An exposed-looking leucine on a strand, close to a proline and flanked by short loops and helices, marked the site considered here on the target, an HNH nuclease domain-containing protein. The binder was a nanobody, numbered sequentially along its chain rather than by an antibody scheme.

Target: MKPIDRFNSKVKPKGSCLEWQASRFSSGYGQFFADGKNHRAHRWLYEHVNGKLSDGLVVRHTCDNPACVNIEHLEVGTQQDNINDKVLRGRQLRGENHGRALLTREDVERIRESNETHRELAKRFSVSEGCINNIKLRRTWK

Starting nanobody: EVQLVESGGGLVQAGGSLRLSCVASGITLSNRAMAWYRQPPGNERDWVATIQVEILLYADSVKGRFTVSRDNAKNTLYLQMNSLEPEDTATYYCWDYSNEIWGQGTLVTVSS

Folding the sequences together gives this model.
Amino acid sequence: MKPIDRFNSKVKPKGSCLEWQASRFSSGYGQFFADGKNHRAHRWLYEHVNGKLSDGLVVRHTCDNPACVNIEHLEVGTQQDNINDKVLRGRQLRGENHGRALLTREDVERIRESNETHRELAKRFSVSEGCINNIKLRRTWK
Amino acid sequence: EVQLVESGGGLVQAGGSLRLSCVASGITLSNRAMAWYRQPPGNERDWVATIQVEILLYADSVKGRFTVSRDNAKNTLYLQMNSLEPEDTATYYCWDYSNEIWGQGTLVTVSS
Repeated sequence: MKPIDRFNSKVKPKGSCLEWQASRFSSGYGQFFADGKNHRAHRWLYEHVNGKLSDGLVVRHTCDNPACVNIEHLEVGTQQDNINDKVLRGRQLRGENHGRALLTREDVERIRESNETHRELAKRFSVSEGCINNIKLRRTWK
Repeated sequence: EVQLVESGGGLVQAGGSLRLSCVASGITLSNRAMAWYRQPPGNERDWVATIQVEILLYADSVKGRFTVSRDNAKNTLYLQMNSLEPEDTATYYCWDYSNEIWGQGTLVTVSS
């Protein structure tokens, strides 16, 4: 059986995602064995379609589902971009006990461009009014 | 604006064949994850088939009878339905996973 056929047998639709149904790494990424080693399923598929990526590049999800293998939900980045995204989104902090929402750079730009009050922005982005104030004053997020 | 327009539905006798088309505008279909769903009268939409690049997935009820494909030059998704059964009677929809957009639907009626 060709690796792509084995791969396909382990995928099912879930909403807008195509979700991996077999074993996963502790990170939540799908685990696919091929060519004598375990691969991250989404990276294996991306490289199967688009060609091999250099070692310094990673394949990131644009959706909230680390087990997704929908190519339209995947993008290439550097390891530093992936680390920064984890810190900003809190995804690797799974079940954050403080319950705090983490902002992205996109959210910060939206906040800075908005005409809404600090109170309205704090509510919409689930942060304190002080957080909004610091963003608008560029005390955070330069 | 992204739009999906299904066509090709109609009345067909059991055992017959029918090909549905889904023409896309506002997006390019090549390499995108697309699907066919169907909604039998009075029921929920059921997944039928999915295409993503080389990946072709089928519901168990249609495997071996239905084939999903696309023509990139015409920006059109197809569903070839063979050996149709009365249970295949439904409104058929195409679906774009990335934009989460449905088409308008095309009715297929399979008579016994």

Every structure and binding effect below was computed, not measured. The starting nanobody, which had no reliable docked pose, was the first running best.

## Variant 1: Q52W and Y97F

The Q52W/Y97F variant was predicted to bind worse and was dropped. It enlarged a CDR2 side chain and removed a hydroxyl in CDR3. Neither design docked convincingly, so contacts could not explain the decline.

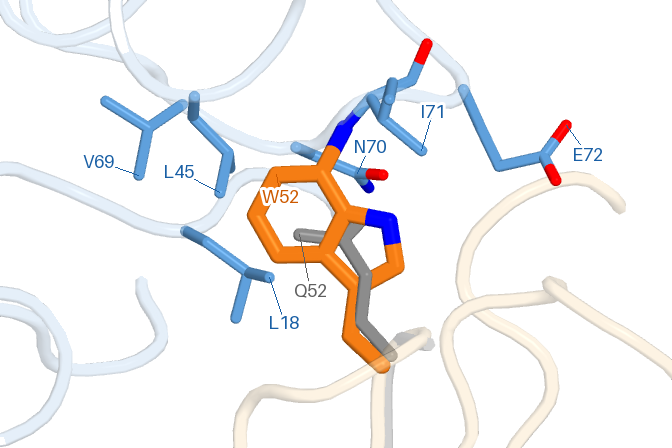
Q52W near target Leu18, Asn70 and Ile71, with the old side chain gray, the new one orange and target residues blue. The close-ups each come from a single predicted structure, whose polar contacts are dashed; the text counts only contacts that most of the models share.

## Variant 2: S98A

The predicted effect of S98A on target engagement was negligible. Removing this CDR3 hydroxyl left the pose unresolved, and the starting design remained the running best.

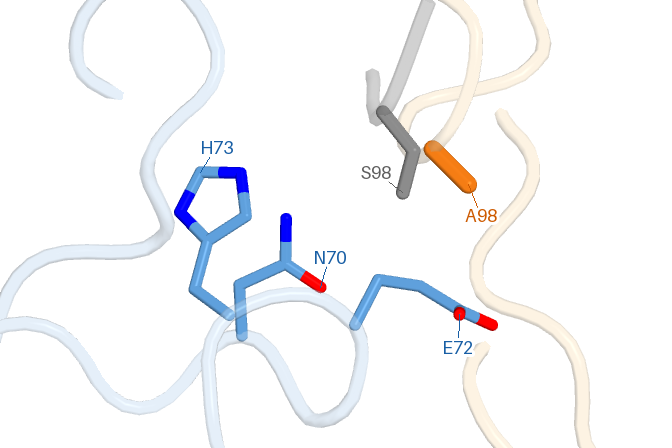
S98A with target Asn70, Glu72 and His73.

## Variant 3: L57I

Once L57I was made, the modelled interaction was greatly strengthened, giving a new running best. A credible pose emerged, with CDR2's Ile57 against target Asn8, Val11 and Lys12. Isoleucine branches closer to the backbone than leucine and favors extended conformations, which may have helped organize this stretch of CDR2.

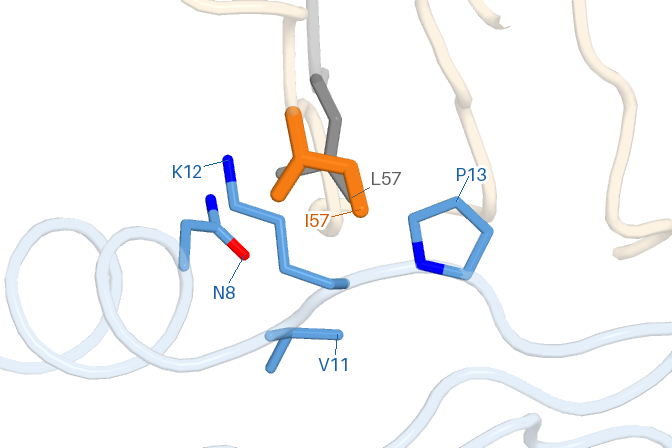
L57I with target Asn8, Val11, Lys12 and Pro13.

## Variant 4: R32H and Y97L

R32H with Y97L amounted to a neutral change in predicted binding and was not kept. In CDR1, His32 still touched target Glu72 but lacked arginine's salt bridge. Tyr97 had covered target Pro13, Ser16 and Leu18, whereas Leu97 reached only Ser16. Binder Thr50 also left Leu18, though a new backbone hydrogen bond from binder Leu56 to target Asn8 may have offset these losses.

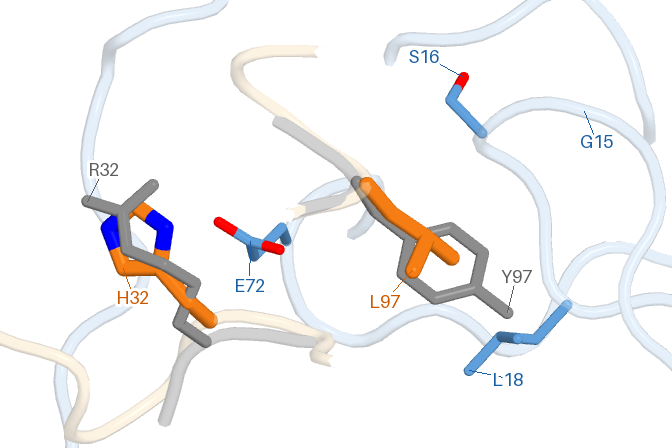
R32H and Y97L with target Ser16, Leu18 and Glu72, the old binder overlaid on the new pose.

## Variant 5: L56S and Y97H

L56S and Y97H made the nanobody a much looser binder in the prediction. CDR2 position 56 only grazed target Asn8 with either side chain. His97, however, gave up tyrosine's packing and merely brushed target Gly15, Ser16 and Asn70, while binder Ile55 lost Leu18. A smaller, polar ring probably suited this greasy patch poorly, although the mutations were not separated.

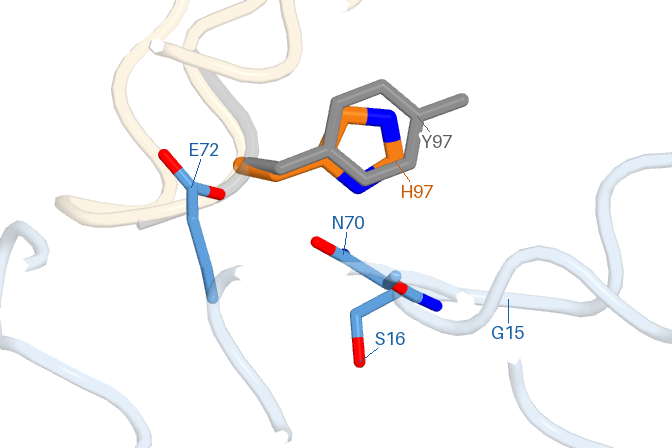
Y97H with target Gly15, Ser16 and Asn70, the old binder overlaid on the new pose.

## Variant 6: A33H and Q52S

With A33H and Q52S included, the binder was expected to fall far short of the running best. Gln52 had hydrogen-bonded to target Asn70 and the Ile71 backbone, and the short serine made neither bond. In CDR1, His33 leaned on target Leu18 and Glu72 but lost alanine's backbone bond to Glu72. Binder Arg32's salt bridge also vanished. New packing elsewhere in CDR2 apparently could not replace this polar network.

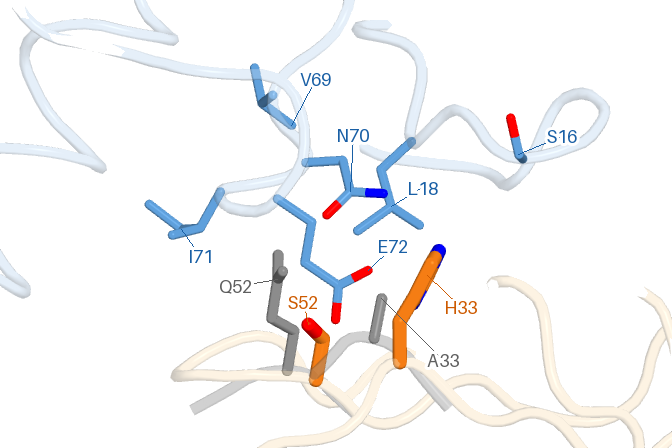
A33H and Q52S with target Leu18, Asn70, Ile71 and Glu72.

## Variant 7: A33V and S98M

The A33V/S98M variant was computed to bind worse and was discarded. Val33 kept the backbone bond to target Glu72 and added packing there and on Asn70. Met98 replaced serine's hydrogen bond to Glu72 with simple packing. The Arg32 salt bridge disappeared, and binder Gln52 switched its bond from Asn70 to the target's Val69 backbone. Lost polar partners may have outweighed the added packing.

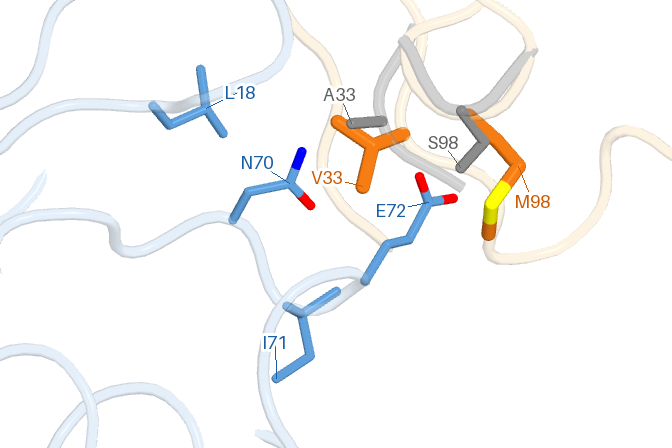
A33V and S98M with target Asn70, Ile71 and Glu72.

## Variant 8: T50V and Y97F

The modelled effect of T50V and Y97F on target engagement was an improvement, and both were carried forward. Each removed a hydroxyl. CDR2's Val50 kept threonine's contact with target Leu18 and added Pro13. Phe97 retained target Pro13, Ser16 and Leu18 and gained Cys17. Together they plausibly gave the proline and leucine a better nonpolar cover.

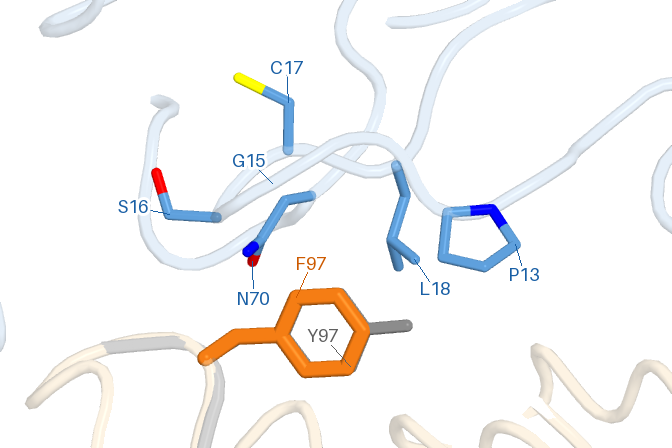
Y97F with target Pro13, Ser16, Cys17 and Leu18, the old binder overlaid on the new pose.

## Variant 9: I57W and F97Y

After I57W and F97Y, the predicted interaction was severely undermined. Ile57 had rested on target Asn8, Val11 and Lys12, and Phe97 on the patch around Leu18, but now no dependable pose remained. Tryptophan's bulk, the restored hydroxyl or both could have been responsible.

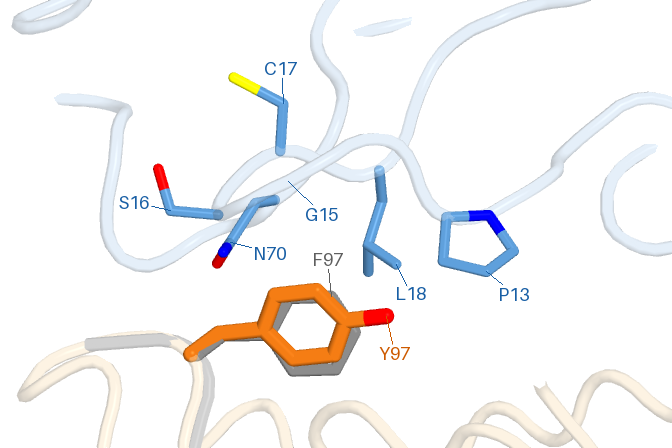
F97Y with target Pro13, Ser16, Cys17 and Leu18, the variant overlaid on the earlier pose.

## Variant 10: S30R and S98K

S30R with S98K counted as an upgrade to predicted binding and became the running best. CDR1 position 30 had no stable target contact before or after, and Lys98, like serine, only skimmed target Glu72. The pose shifted: binder Gln52 traded its Asn70 bond for one to the Val69 backbone and packed against target Leu18, while binder Glu54 released target Ile4 and Asn8. These contacts did not clearly explain the gain.

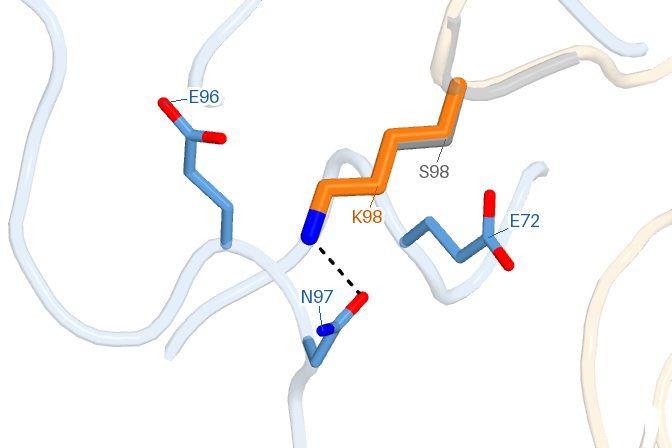
S98K with target Glu72, Glu96 and Asn97, the old binder overlaid on the new pose.

## Variant 11: E54R and K98F

E54R and K98F made for a looser binder in the model. Glu54 in CDR2 had no lasting contact, and arginine barely reached target His48 and Val49. Phe98 stayed at the fringe of target Glu72, as lysine had. The pose moved again, but the contacts offered no clear cause.

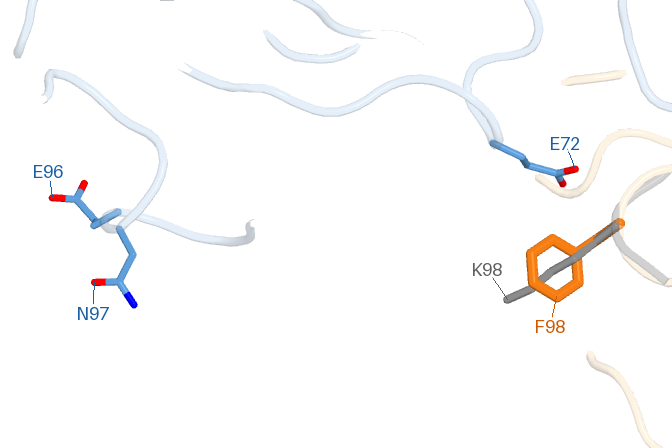
K98F with target Glu72, Glu96 and Asn97.

## Variant 12: A33T and E54D

Carrying A33T and E54D, the binder was predicted to outperform the running best, and it took over that role. Thr33 kept alanine's packing and backbone bond with target Glu72, and added packing and a hydrogen bond with Asn70. Position 54 stayed out of steady contact, and binder Ile55 lost target Leu45. Threonine, shaped like valine but able to hydrogen-bond, was the likelier contributor, though it was never tested alone.

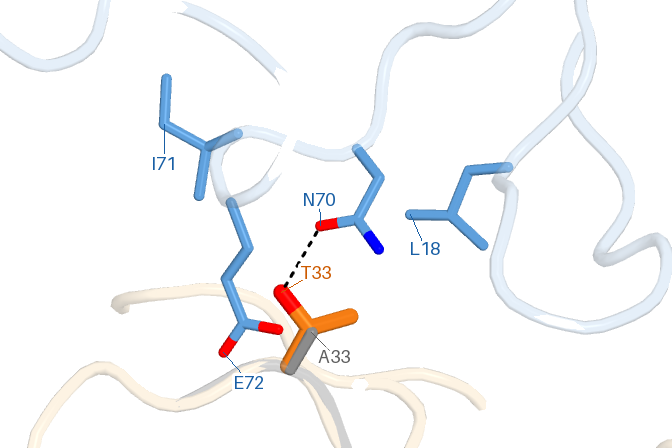
A33T with target Asn70, Ile71 and Glu72, the old binder overlaid on the new pose.

## Variant 13: N99M

The N99M variant brought no predicted gain or loss and was set aside. Neither side chain at this CDR3 position engaged the target consistently. Binder Thr33 picked up target Leu18 without evident benefit.

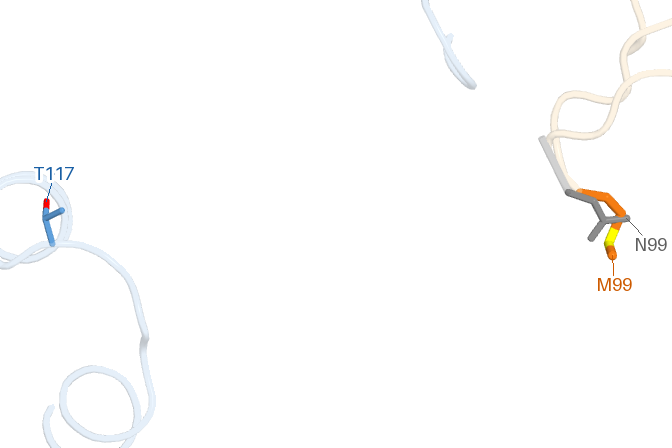
N99M with target Thr117.

## Variant 14: V50A and F97H

The computed effect of V50A and F97H on target engagement was a steep reduction. Ala50 lost target Pro13 and scarcely reached Leu18. His97 kept Ser16 and Leu18 and hydrogen-bonded to the Ser16 backbone, but lost Pro13 and Cys17. Both mutations thus withdrew from the proline, and one new bond apparently could not compensate.

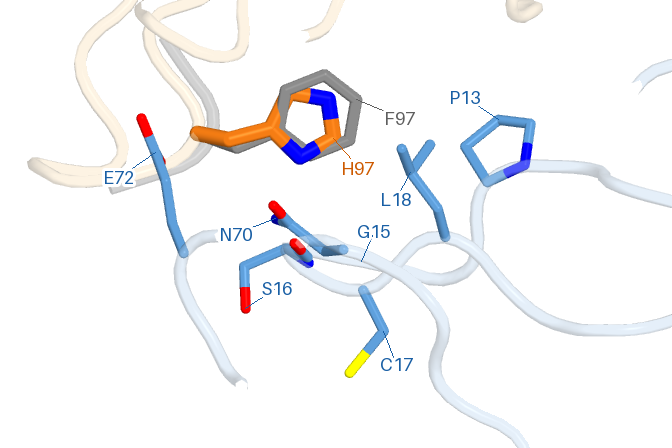
F97H with target Pro13, Ser16, Cys17 and Leu18.

## Variant 15: V50L and I57L

Once V50L and I57L were made, the predicted interaction was weakened. The leucines kept the same target partners: Pro13 and Leu18 for position 50, Asn8 and Val11 for position 57. However, the binder's framework Trp47 lost target Lys12, and Gln52 lost its packing on Ile71. As in variant 3, branching near the backbone seemed to seat CDR2 better.

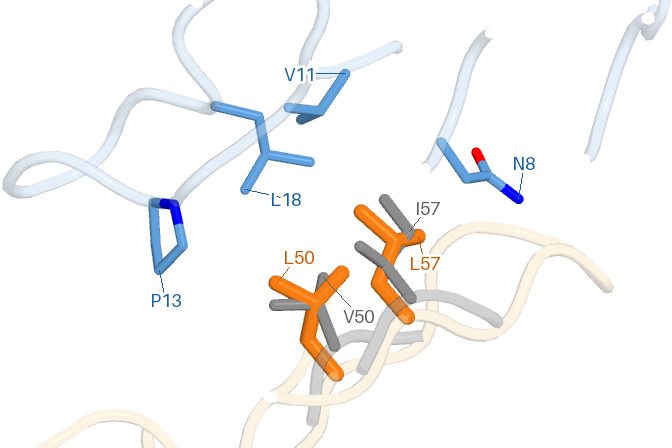
V50L and I57L with target Asn8, Val11, Pro13 and Leu18.

## Variant 16: F97Y

F97Y was a major downgrade to predicted binding. Tyr97 kept target Ser16 and Leu18 but lost Pro13 and Cys17. Binder Val50 also slipped off Pro13, while Gln52 gained packing on Asn70. This lone mutation isolated the cost of the hydroxyl, which presumably fitted poorly into the nonpolar contact.

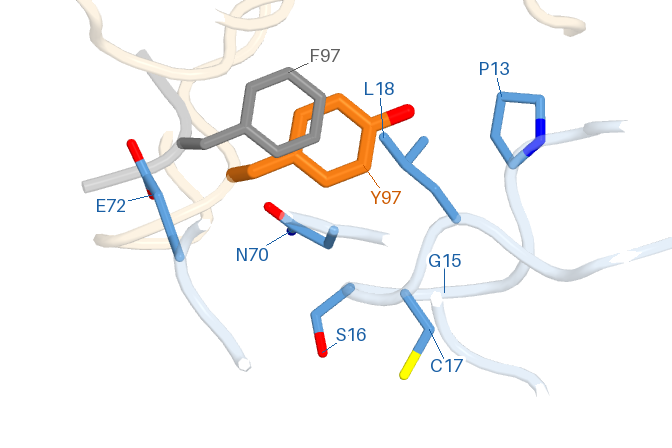
F97Y with target Pro13, Ser16, Cys17 and Leu18.

## What the predictions favored

The overall best was variant 12, which combined S30R, A33T, T50V, E54D, L57I, Y97F and S98K. It had a confidently modelled interface and was predicted to bind far better than the start.

Final nanobody: EVQLVESGGGLVQAGGSLRLSCVASGITLRNRTMAWYRQPPGNERDWVAVIQVDILIYADSVKGRFTVSRDNAKNTLYLQMNSLEPEDTATYYCWDFKNEIWGQGTLVTVSS

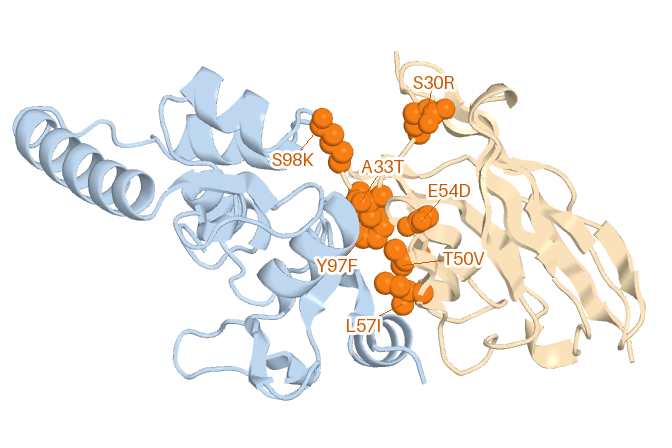
The final complex, with the target pale blue, the binder pale orange and side chains that differ from the start as orange spheres.

The predictions favored a nonpolar cover over target Pro13 and Leu18, formed by the binder's Phe97 and Val50, with Trp47 on Lys12 and Pro13. Beside it, they preferred isoleucine at binder position 57 against target Asn8 and Val11. Binder Val53 and Ile55 extended the packing to target Val49 and Ile4, and Leu56 added a backbone bond to Asn8.

The target loop from Val69 to Glu72 suited hydrogen-bonding partners: a small polar threonine at binder position 33, and a glutamine at 52 long enough to reach the loop's backbone. Binder positions 30, 54, 98 and 99 ended with little direct contact and gave less guidance.

The clearest substitutions to avoid were tyrosine in place of Phe97 and leucine in place of Ile57. Histidine at 33 or 97, alanine or leucine at 50, serine or tryptophan at 52, and tryptophan at 57 also accompanied poorer predictions, though only alongside other mutations.